Mutating a nanobody against a TusA family sulfurtransferase

How can a binder cover a cysteine, prolines and other nonpolar side chains while also satisfying the charged and polar groups beside them? Burying nonpolar surface is generally favorable, but a polar group stripped of water needs a new partner. That is the problem at this site on a TusA family sulfurtransferase from Nitrososphaerota, and the binder is a nanobody. All structures here are computed, and each mutation's effect is deduced from a prediction, not measured.

Target: MSQGIQIPAGLLRRLEPNRYQLDLRGYTCPYPQLYTARALKEIEKDAILEILIDNPPSRETVPRTIRNNKQEYLGTETQGPGTWKILARKITD

Starting nanobody: QVQLQESGGGLVQAGGSLRLSCAASAASGSIYFLGWYRQAPGKERAAAAAAYDSGVIYAADSVKGRFTISRDNAKNTVYLQMNSLKPEDTAVYYCAAVPLSPDLKLYWGQGTQVTVSS

Computed backbone of the complex, before any changes:
Amino acid sequence: MSQGIQIPAGLLRRLEPNRYQLDLRGYTCPYPQLYTARALKEIEKDAILEILIDNPPSRETVPRTIRNNKQEYLGTETQGPGTWKILARKITD
Amino acid sequence: QVQLQESGGGLVQAGGSLRLSCAASAASGSIYFLGWYRQAPGKERAAAAAAYDSGVIYAADSVKGRFTISRDNAKNTVYLQMNSLKPEDTAVYYCAAVPLSPDLKLYWGQGTQVTVSS
Repeated sequence: MSQGIQIPAGLLRRLEPNRYQLDLRGYTCPYPQLYTARALKEIEKDAILEILIDNPPSRETVPRTIRNNKQEYLGTETQGPGTWKILARKITD
Repeated sequence: QVQLQESGGGLVQAGGSLRLSCAASAASGSIYFLGWYRQAPGKERAAAAAAYDSGVIYAADSVKGRFTISRDNAKNTVYLQMNSLKPEDTAVYYCAAVPLSPDLKLYWGQGTQVTVSS
């Protein structure tokens, strides 16, 4: 059994080989960072994870979580009013 | 393991103030996240305000301007100053913590009742 937070069904989706989307819109602290950490553990090495957020503090806390998990933060893109996409690459197992 | 001790709840009239505090203790490591959540009868528990060890804060739109969160990292204690209280703020307020640890677990306090009478 996992020793932490489980990602709710449907939030983590495979878009194509080695590319995933984690849709965290509608979630507030601390769940965006917890679900991000879990997703990074579940995807394969070298995969790209797109993380959708609409909670402003997540712009700081999600990149920190990516780095704390020893993974690569690639950047944050504005997607619309109050919505951002954060990109990560899994570089360690 | 993280243990959380909440205090400061009670009965107050609308327009009044209360100050909640939550002291966190961990066997090792620092506490990354400390926050206050509230659950009114028949409702889901929802975040009210939170503070990260970095100084990043969150406050729900329903409490912005009325609630102020502050954090004393030396004591691993978070405070919630609740001003201009309204009957809809009535809830059990729970402290939550995430230690800076590999398992990224979310720990909850036992809750403290806040009741705002009209």

Numbering runs sequentially along each chain, without an antibody scheme. Mutated positions always belong to the binder. Each variant is built on and compared with the baseline, the best design so far.

At the outset, the binder's F33, Y37, V98 and L106 gather around target P30, in a loop that also holds C29. Binder Y52 and Y58 flank that loop, while Y32 and D53 meet target R64 on a helix.

The first variant changes Y to E at position 32 in CDR1 and S to D at position 101 in CDR3. Y32 lies against target Q33 and R64, while S101 has no lasting contact. The variant ranks better and becomes the baseline. E32 hydrogen bonds to target Q33 and forms a salt bridge with R64 while still lying along it, though binder L106 loses target P30. D101 stays clear, so charge pairing at 32 is the likelier cause.

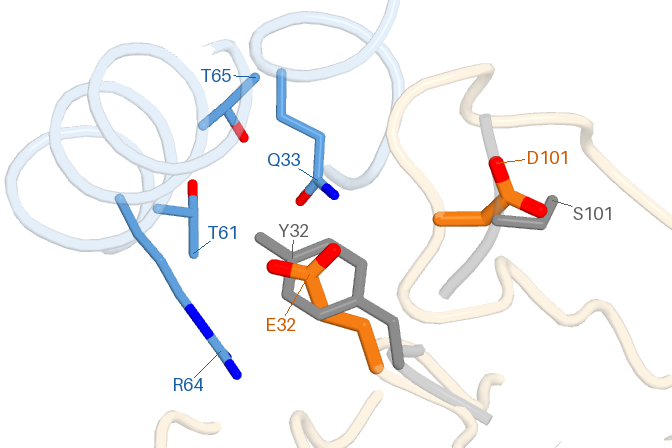
Y to E at 32 and S to D at 101 with target Q33, T61, R64 and T65; in close-ups, old side chains are gray, new ones orange and target residues blue. Each close-up shows one of several predicted models, with close polar atoms joined by dashes; the description keeps to bonds found in a majority of the models.

Next come F to K at position 33 and P to L at position 102. F33 covers target C29 and P30, and P102 only grazes target K41 and N69. The predicted effect is strongly negative, and no reliable binding geometry emerges. Lysine probably pays heavily for bringing a charge onto this nonpolar patch, although position 102 may contribute.

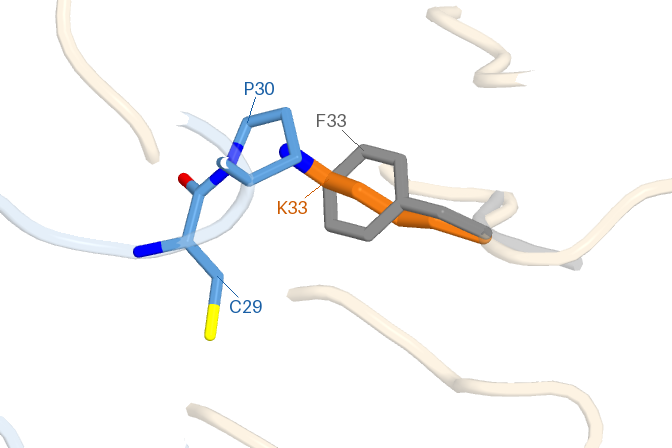
F to K at 33, overlaid on the baseline pose, with target C29 and P30.

Another variant combines Y to N at position 52, D to K at position 53 and Y to F at position 107. Y52 contacts target C29, Q33 and T61 and hydrogen bonds to Q33, D53 pairs with target R64, and Y107 touches target S2. It ranks far worse, with no dependable placement. Losing a broad ring and setting a positive charge near arginine are both plausible causes.

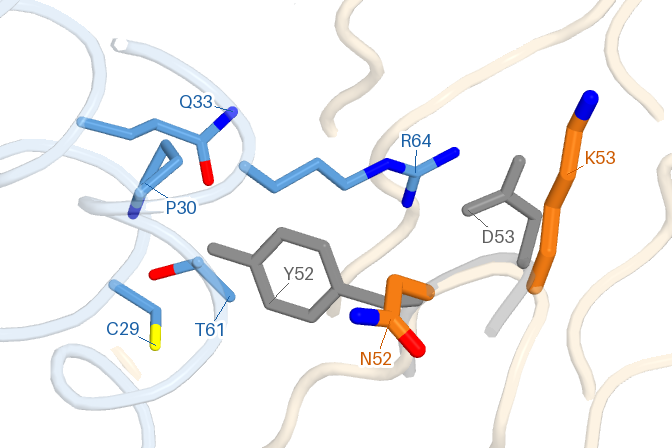
Y to N at 52 and D to K at 53, overlaid on the baseline pose, with target C29, Q33, T61 and R64.

Now we change S to G at position 30, V to T at position 56 and K to V at position 105. S30 makes no steady contact, V56 rests against target P57 and E60, and K105 brushes target Q3. These mutations are predicted to improve binding, and all enter the baseline. T56 keeps P57 and hydrogen bonds to E60, V105 meets target S2, and binder Y37 gains target Y31, while G30 remains uninvolved. Threonine resembles valine in shape but offers the carboxylate a hydroxyl, which may explain part of the gain.

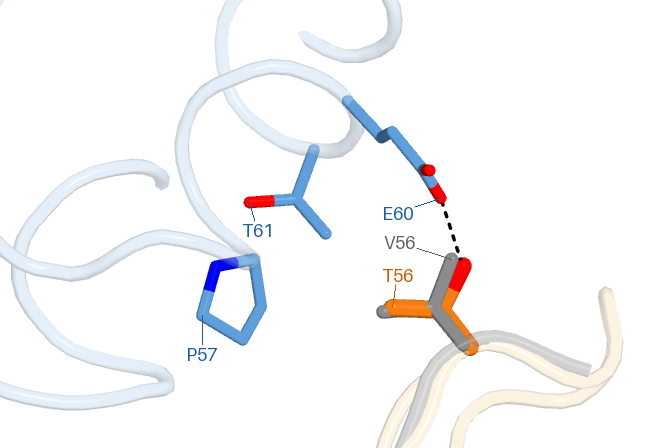
V to T at 56 with target P57, E60 and T61.

Consider F to Q at position 33, V to G at position 105 and Y to L at position 107. F33 sits over target C29 and P30, and the other two touch target S2. The calculation strongly disfavors this combination. Binder Q33 and G105 only skim the target, and L107 disengages. Binder E32 trades target R64 for T65 and N68, and binder Y37 loses its hydrogen bond to the target C29 backbone. Without the phenyl ring, the binder seems to shift.

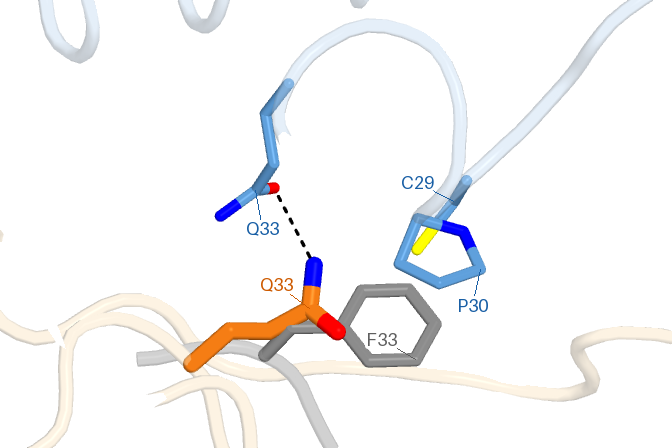
F to Q at 33 with target C29, P30 and Q33.

The following variant carries I to L at position 57, V to A at position 105 and Y to F at position 107. I57 hardly reaches target P57, while V105 and Y107 contact target S2. It ranks worse. L57 remains marginal and F107 keeps S2, but A105 loses contact and binder Y37 leaves target Y31. Alanine may be too short to reach the target's N-terminal strand.

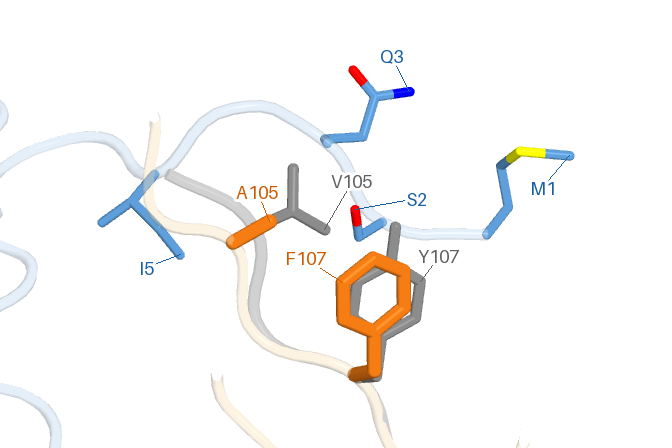
Y to F at 107 and V to A at 105 with target M1, S2, Q3 and I5.

Two amides arrive with E to N at position 32 and T to N at position 56. E32 engages target Q33 and R64, and T56 engages target P57 and E60. Predicted binding diminishes sharply. The asparagines keep the hydrogen bonds to Q33 and E60, but the R64 and P57 contacts vanish, and nearby binder tyrosines lose contacts too. Hydrogen bonding apparently cannot replace charge and fit.

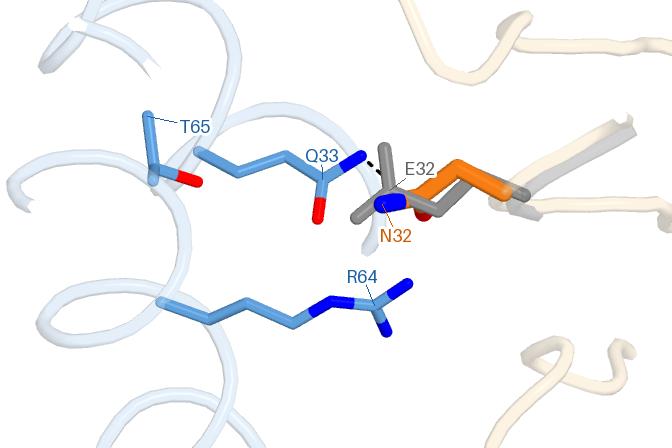
E to N at 32 with target Q33, R64 and T65.

We turn to F to W at position 33, L to T at position 100 and L to F at position 104. F33 covers target C29 and P30, and L100 grazes target R64. L104 nestles against target A37, R38 and K41, with a backbone hydrogen bond to I5. The variant ranks far worse, and its position on the target is uncertain. Either larger ring could be crowding a snug space.

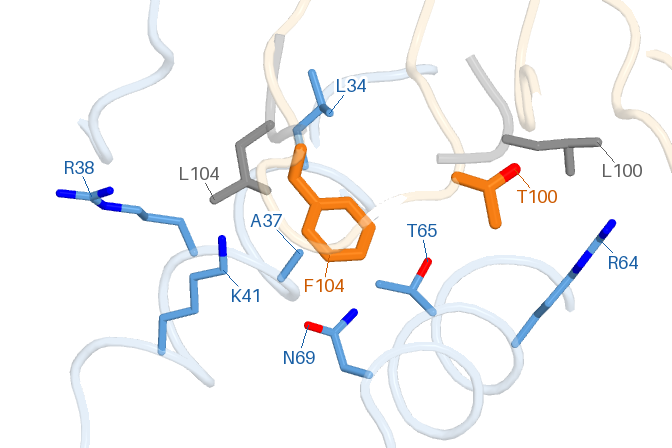
L to F at 104 and L to T at 100 with target L34, A37, R38, K41 and R64.

In CDR2, a variant pairs D to Y at position 53 with Y to T at position 58. D53 bridges to target R64, and Y58 spans target T28, C29 and P57. The pair is predicted to impair binding greatly. Y53 finds no steady partner, T58 retains only P57, and binder Y37 slips off target P30 and Y31. The missing salt bridge and reduced loop contact could both matter.

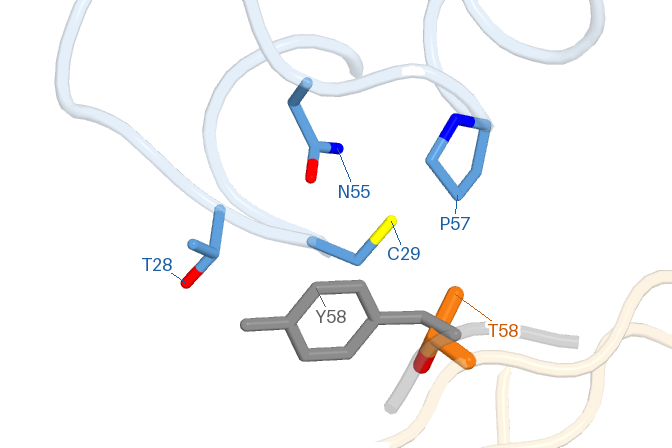
Y to T at 58 with target T28, C29, N55 and P57.

In CDR3, we try V to A at position 98 and Y to L at position 107. V98 sits against target P30 and L34, and Y107 against target S2. The predicted effect is large and negative. A98 scarcely reaches L34, L107 loses contact, and binder L106 gives up a backbone hydrogen bond to target Q3. This suggests a gap over the nonpolar patch and a looser hold on the strand.

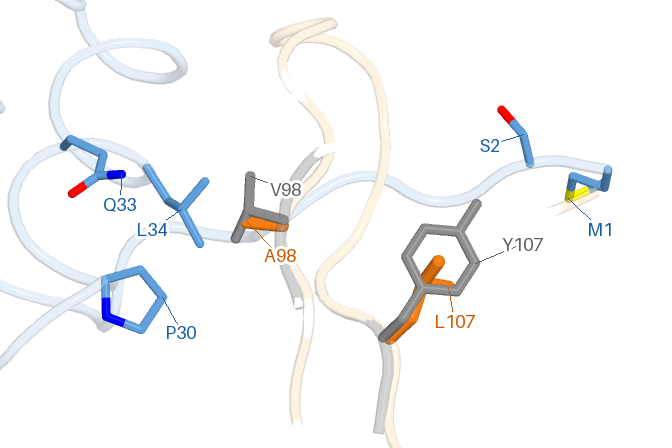
V to A at 98 and Y to L at 107 with target M1, S2, P30 and L34.

F to K at position 33 returns, with I to V at position 57 and V to I at position 105. The old residues respectively cover target C29 and P30, graze P57 and touch S2. This variant ranks far worse and cannot be placed reliably. Since its companions are conservative, the lysine is again the main suspect.

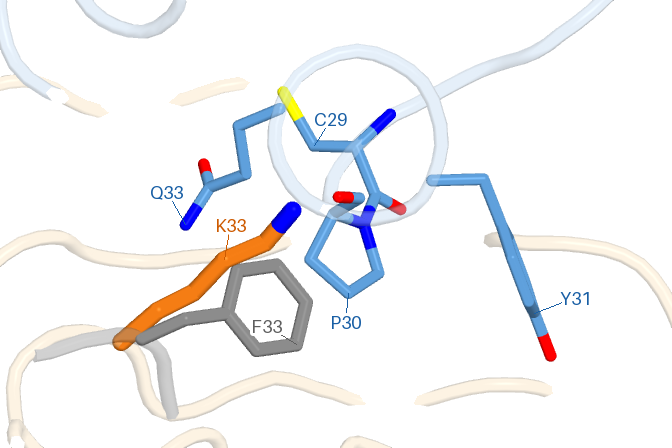
F to K at 33, overlaid on the baseline pose, with target C29, P30, Y31 and Q33.

Then come T to Y at position 56 and I to L at position 57. T56 touches target P57 and hydrogen bonds to E60, while I57 lies at the fringe of P57. The pair is heavily disfavored by the calculation. Y56 contacts both target residues without the hydrogen bond, L57 drifts clear, and binder Y58 loses target T28. The bulky ring may displace its neighbors.

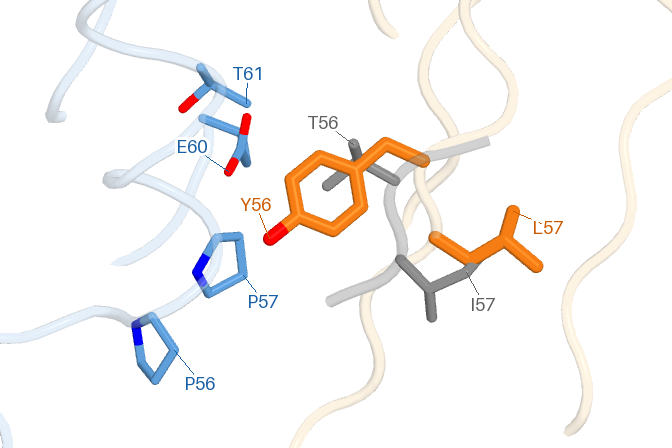
T to Y at 56 and I to L at 57 with target P56, P57, E60 and T61.

The next variant makes Y to D at position 58 and V to Y at position 105. Y58 lies across target T28, C29 and P57, and V105 touches target S2. It is predicted to boost binding and becomes the baseline. D58 keeps C29 and P57 and adds hydrogen bonds to the C29 backbone and target N55. Y105 extends along target S2, Q3 and G4, though binder Y37 loses target P30 and Y31. A carboxylate plausibly suits the loop's hydrogen bond donors and a ring covers more strand, but the credit cannot be divided.

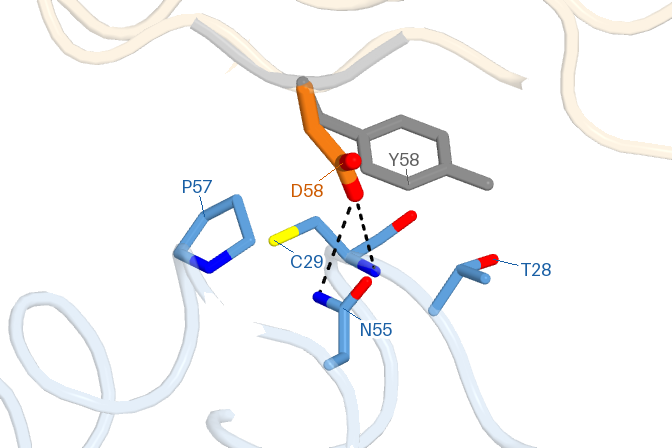
Y to D at 58 with target T28, C29, N55 and P57.

From there, we change I to Y at position 57 and D to G at position 58. I57 brushes target P57, and D58 bonds to target C29 and N55. The result ranks worse. Y57 stays peripheral and G58 has no lasting contact, so losing the aspartate's interactions is the simplest explanation.

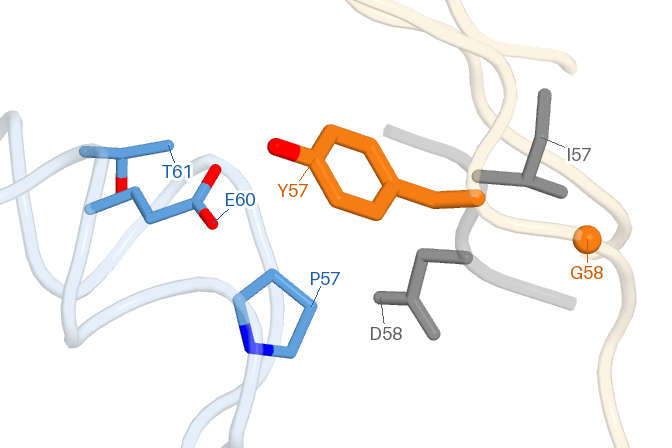
D to G at 58 and I to Y at 57, the old binder overlaid on the new pose, with target P57, E60 and T61.

Another combination is D to L at position 53, D to L at position 58 and L to H at position 106. D53 pairs with target R64, and D58 with target C29 and N55. L106 rests on target Y31 and bonds through its backbone to Q3. Binding is predicted to be severely impaired, with no trustworthy arrangement. Leucine cannot supply either aspartate's polar bonds, and histidine may suit Y31 less well.

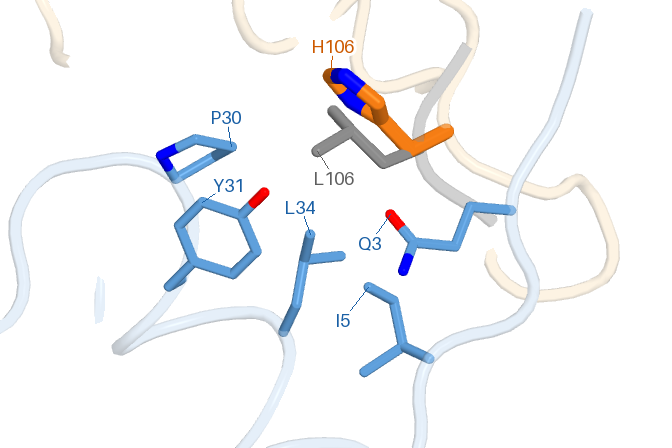
L to H at 106, overlaid on the baseline pose, with target Q3, I5, P30, Y31 and L34.

Now take F to V at position 33 and Y to L at position 107, replacing the rings over target C29 and P30 and against target S2. The variant ranks far worse, leaving the binding geometry unresolved. Nonpolar character alone may be insufficient where a flat ring fits, though either mutation could be responsible.

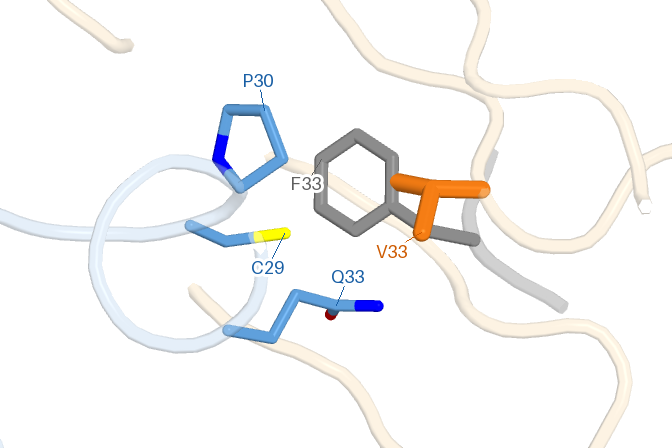
F to V at 33 with target C29, P30 and Q33.

A further variant has Y to D at position 105 and Y to W at position 107. Y105 follows target S2, Q3 and G4, and Y107 touches S2. The predicted effect is negative. D105 contacts target I5 instead, and W107 reaches target M1 and S2. Binder L104 loses its backbone bond to I5 and its contacts with target A37 and R38, suggesting that CDR3 is pulled out of place.

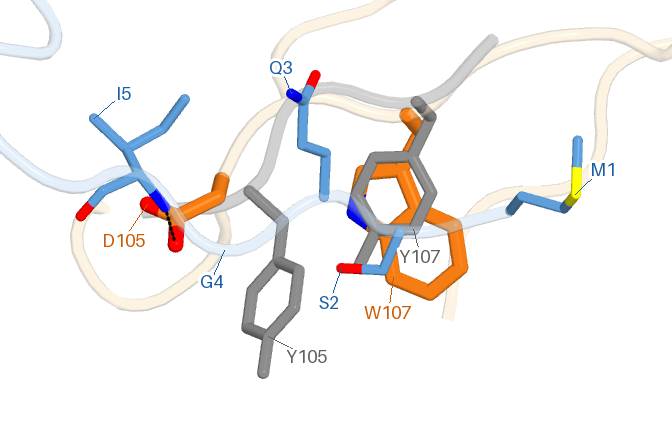
Y to D at 105 and Y to W at 107 with target M1, S2, Q3, G4 and I5.

Two side chains shrink in E to D at position 32 and T to S at position 56. E32 bonds to target Q33 and lies along R64 in a salt bridge, and T56 bonds to target E60. The calculation strongly disfavors the pair. Both new residues keep those polar bonds, but D32 no longer lies along R64, binder D53 loses its own bridge to R64, and binder D58 leaves target C29. Length and shape appear to matter for the surrounding network.

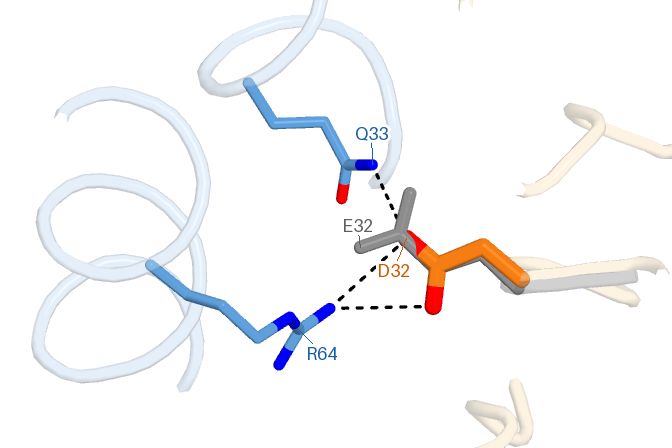
E to D at 32 with target Q33 and R64.

We also change F to L at position 33, D to T at position 58 and V to K at position 98. F33 covers target C29 and P30, D58 bonds to target C29 and N55, and V98 contacts target P30 and L34. This ranks far worse, and no credible complex is predicted. A charge on the nonpolar patch, a lost ring and a lost carboxylate could each contribute.

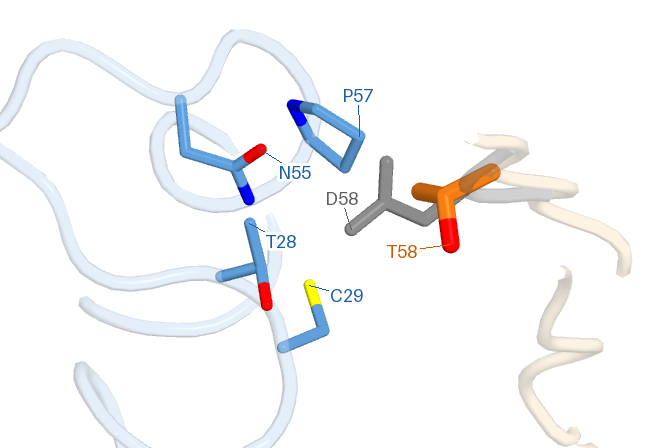
D to T at 58, overlaid on the baseline pose, with target T28, C29, N55 and P57.

The best design is the baseline that gained D58 and Y105, and it also carries G30, E32, T56 and D101. It ranks far better than the start, and its interface is predicted with confidence.

Final nanobody: QVQLQESGGGLVQAGGSLRLSCAASAASGGIEFLGWYRQAPGKERAAAAAAYDSGTIDAADSVKGRFTISRDNAKNTVYLQMNSLKPEDTAVYYCAAVPLDPDLYLYWGQGTQVTVSS

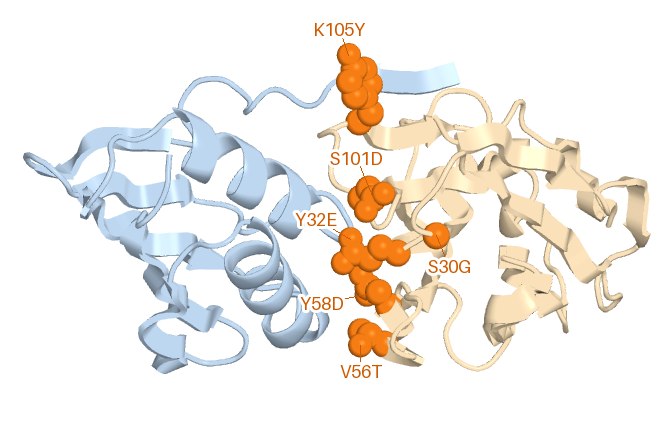
The final complex, with the target pale blue, the binder pale orange and side chains that differ from the start as orange spheres.

Because mutations always came in groups, preferences at single positions remain inferences. At the center, the predictions favor binder F33 and V98 over target C29, P30 and L34, with Y52 alongside and framework Y37 bonding to the C29 backbone. Around this they favor closely fitted polar groups: binder E32 and D53 for target R64, T56 for target E60, and D58 for target C29 and N55. In CDR3, they favor leucines at 104 and 106, which touch a target helix while their backbones bond to its N-terminal segment, and tyrosines at 105 and 107 along that segment.

The predictions argue against charge or a change of size over the nonpolar center, removing the acids that face target R64, shortening binder E32, adding bulk at 56, and giving up the rings at 105 and 107.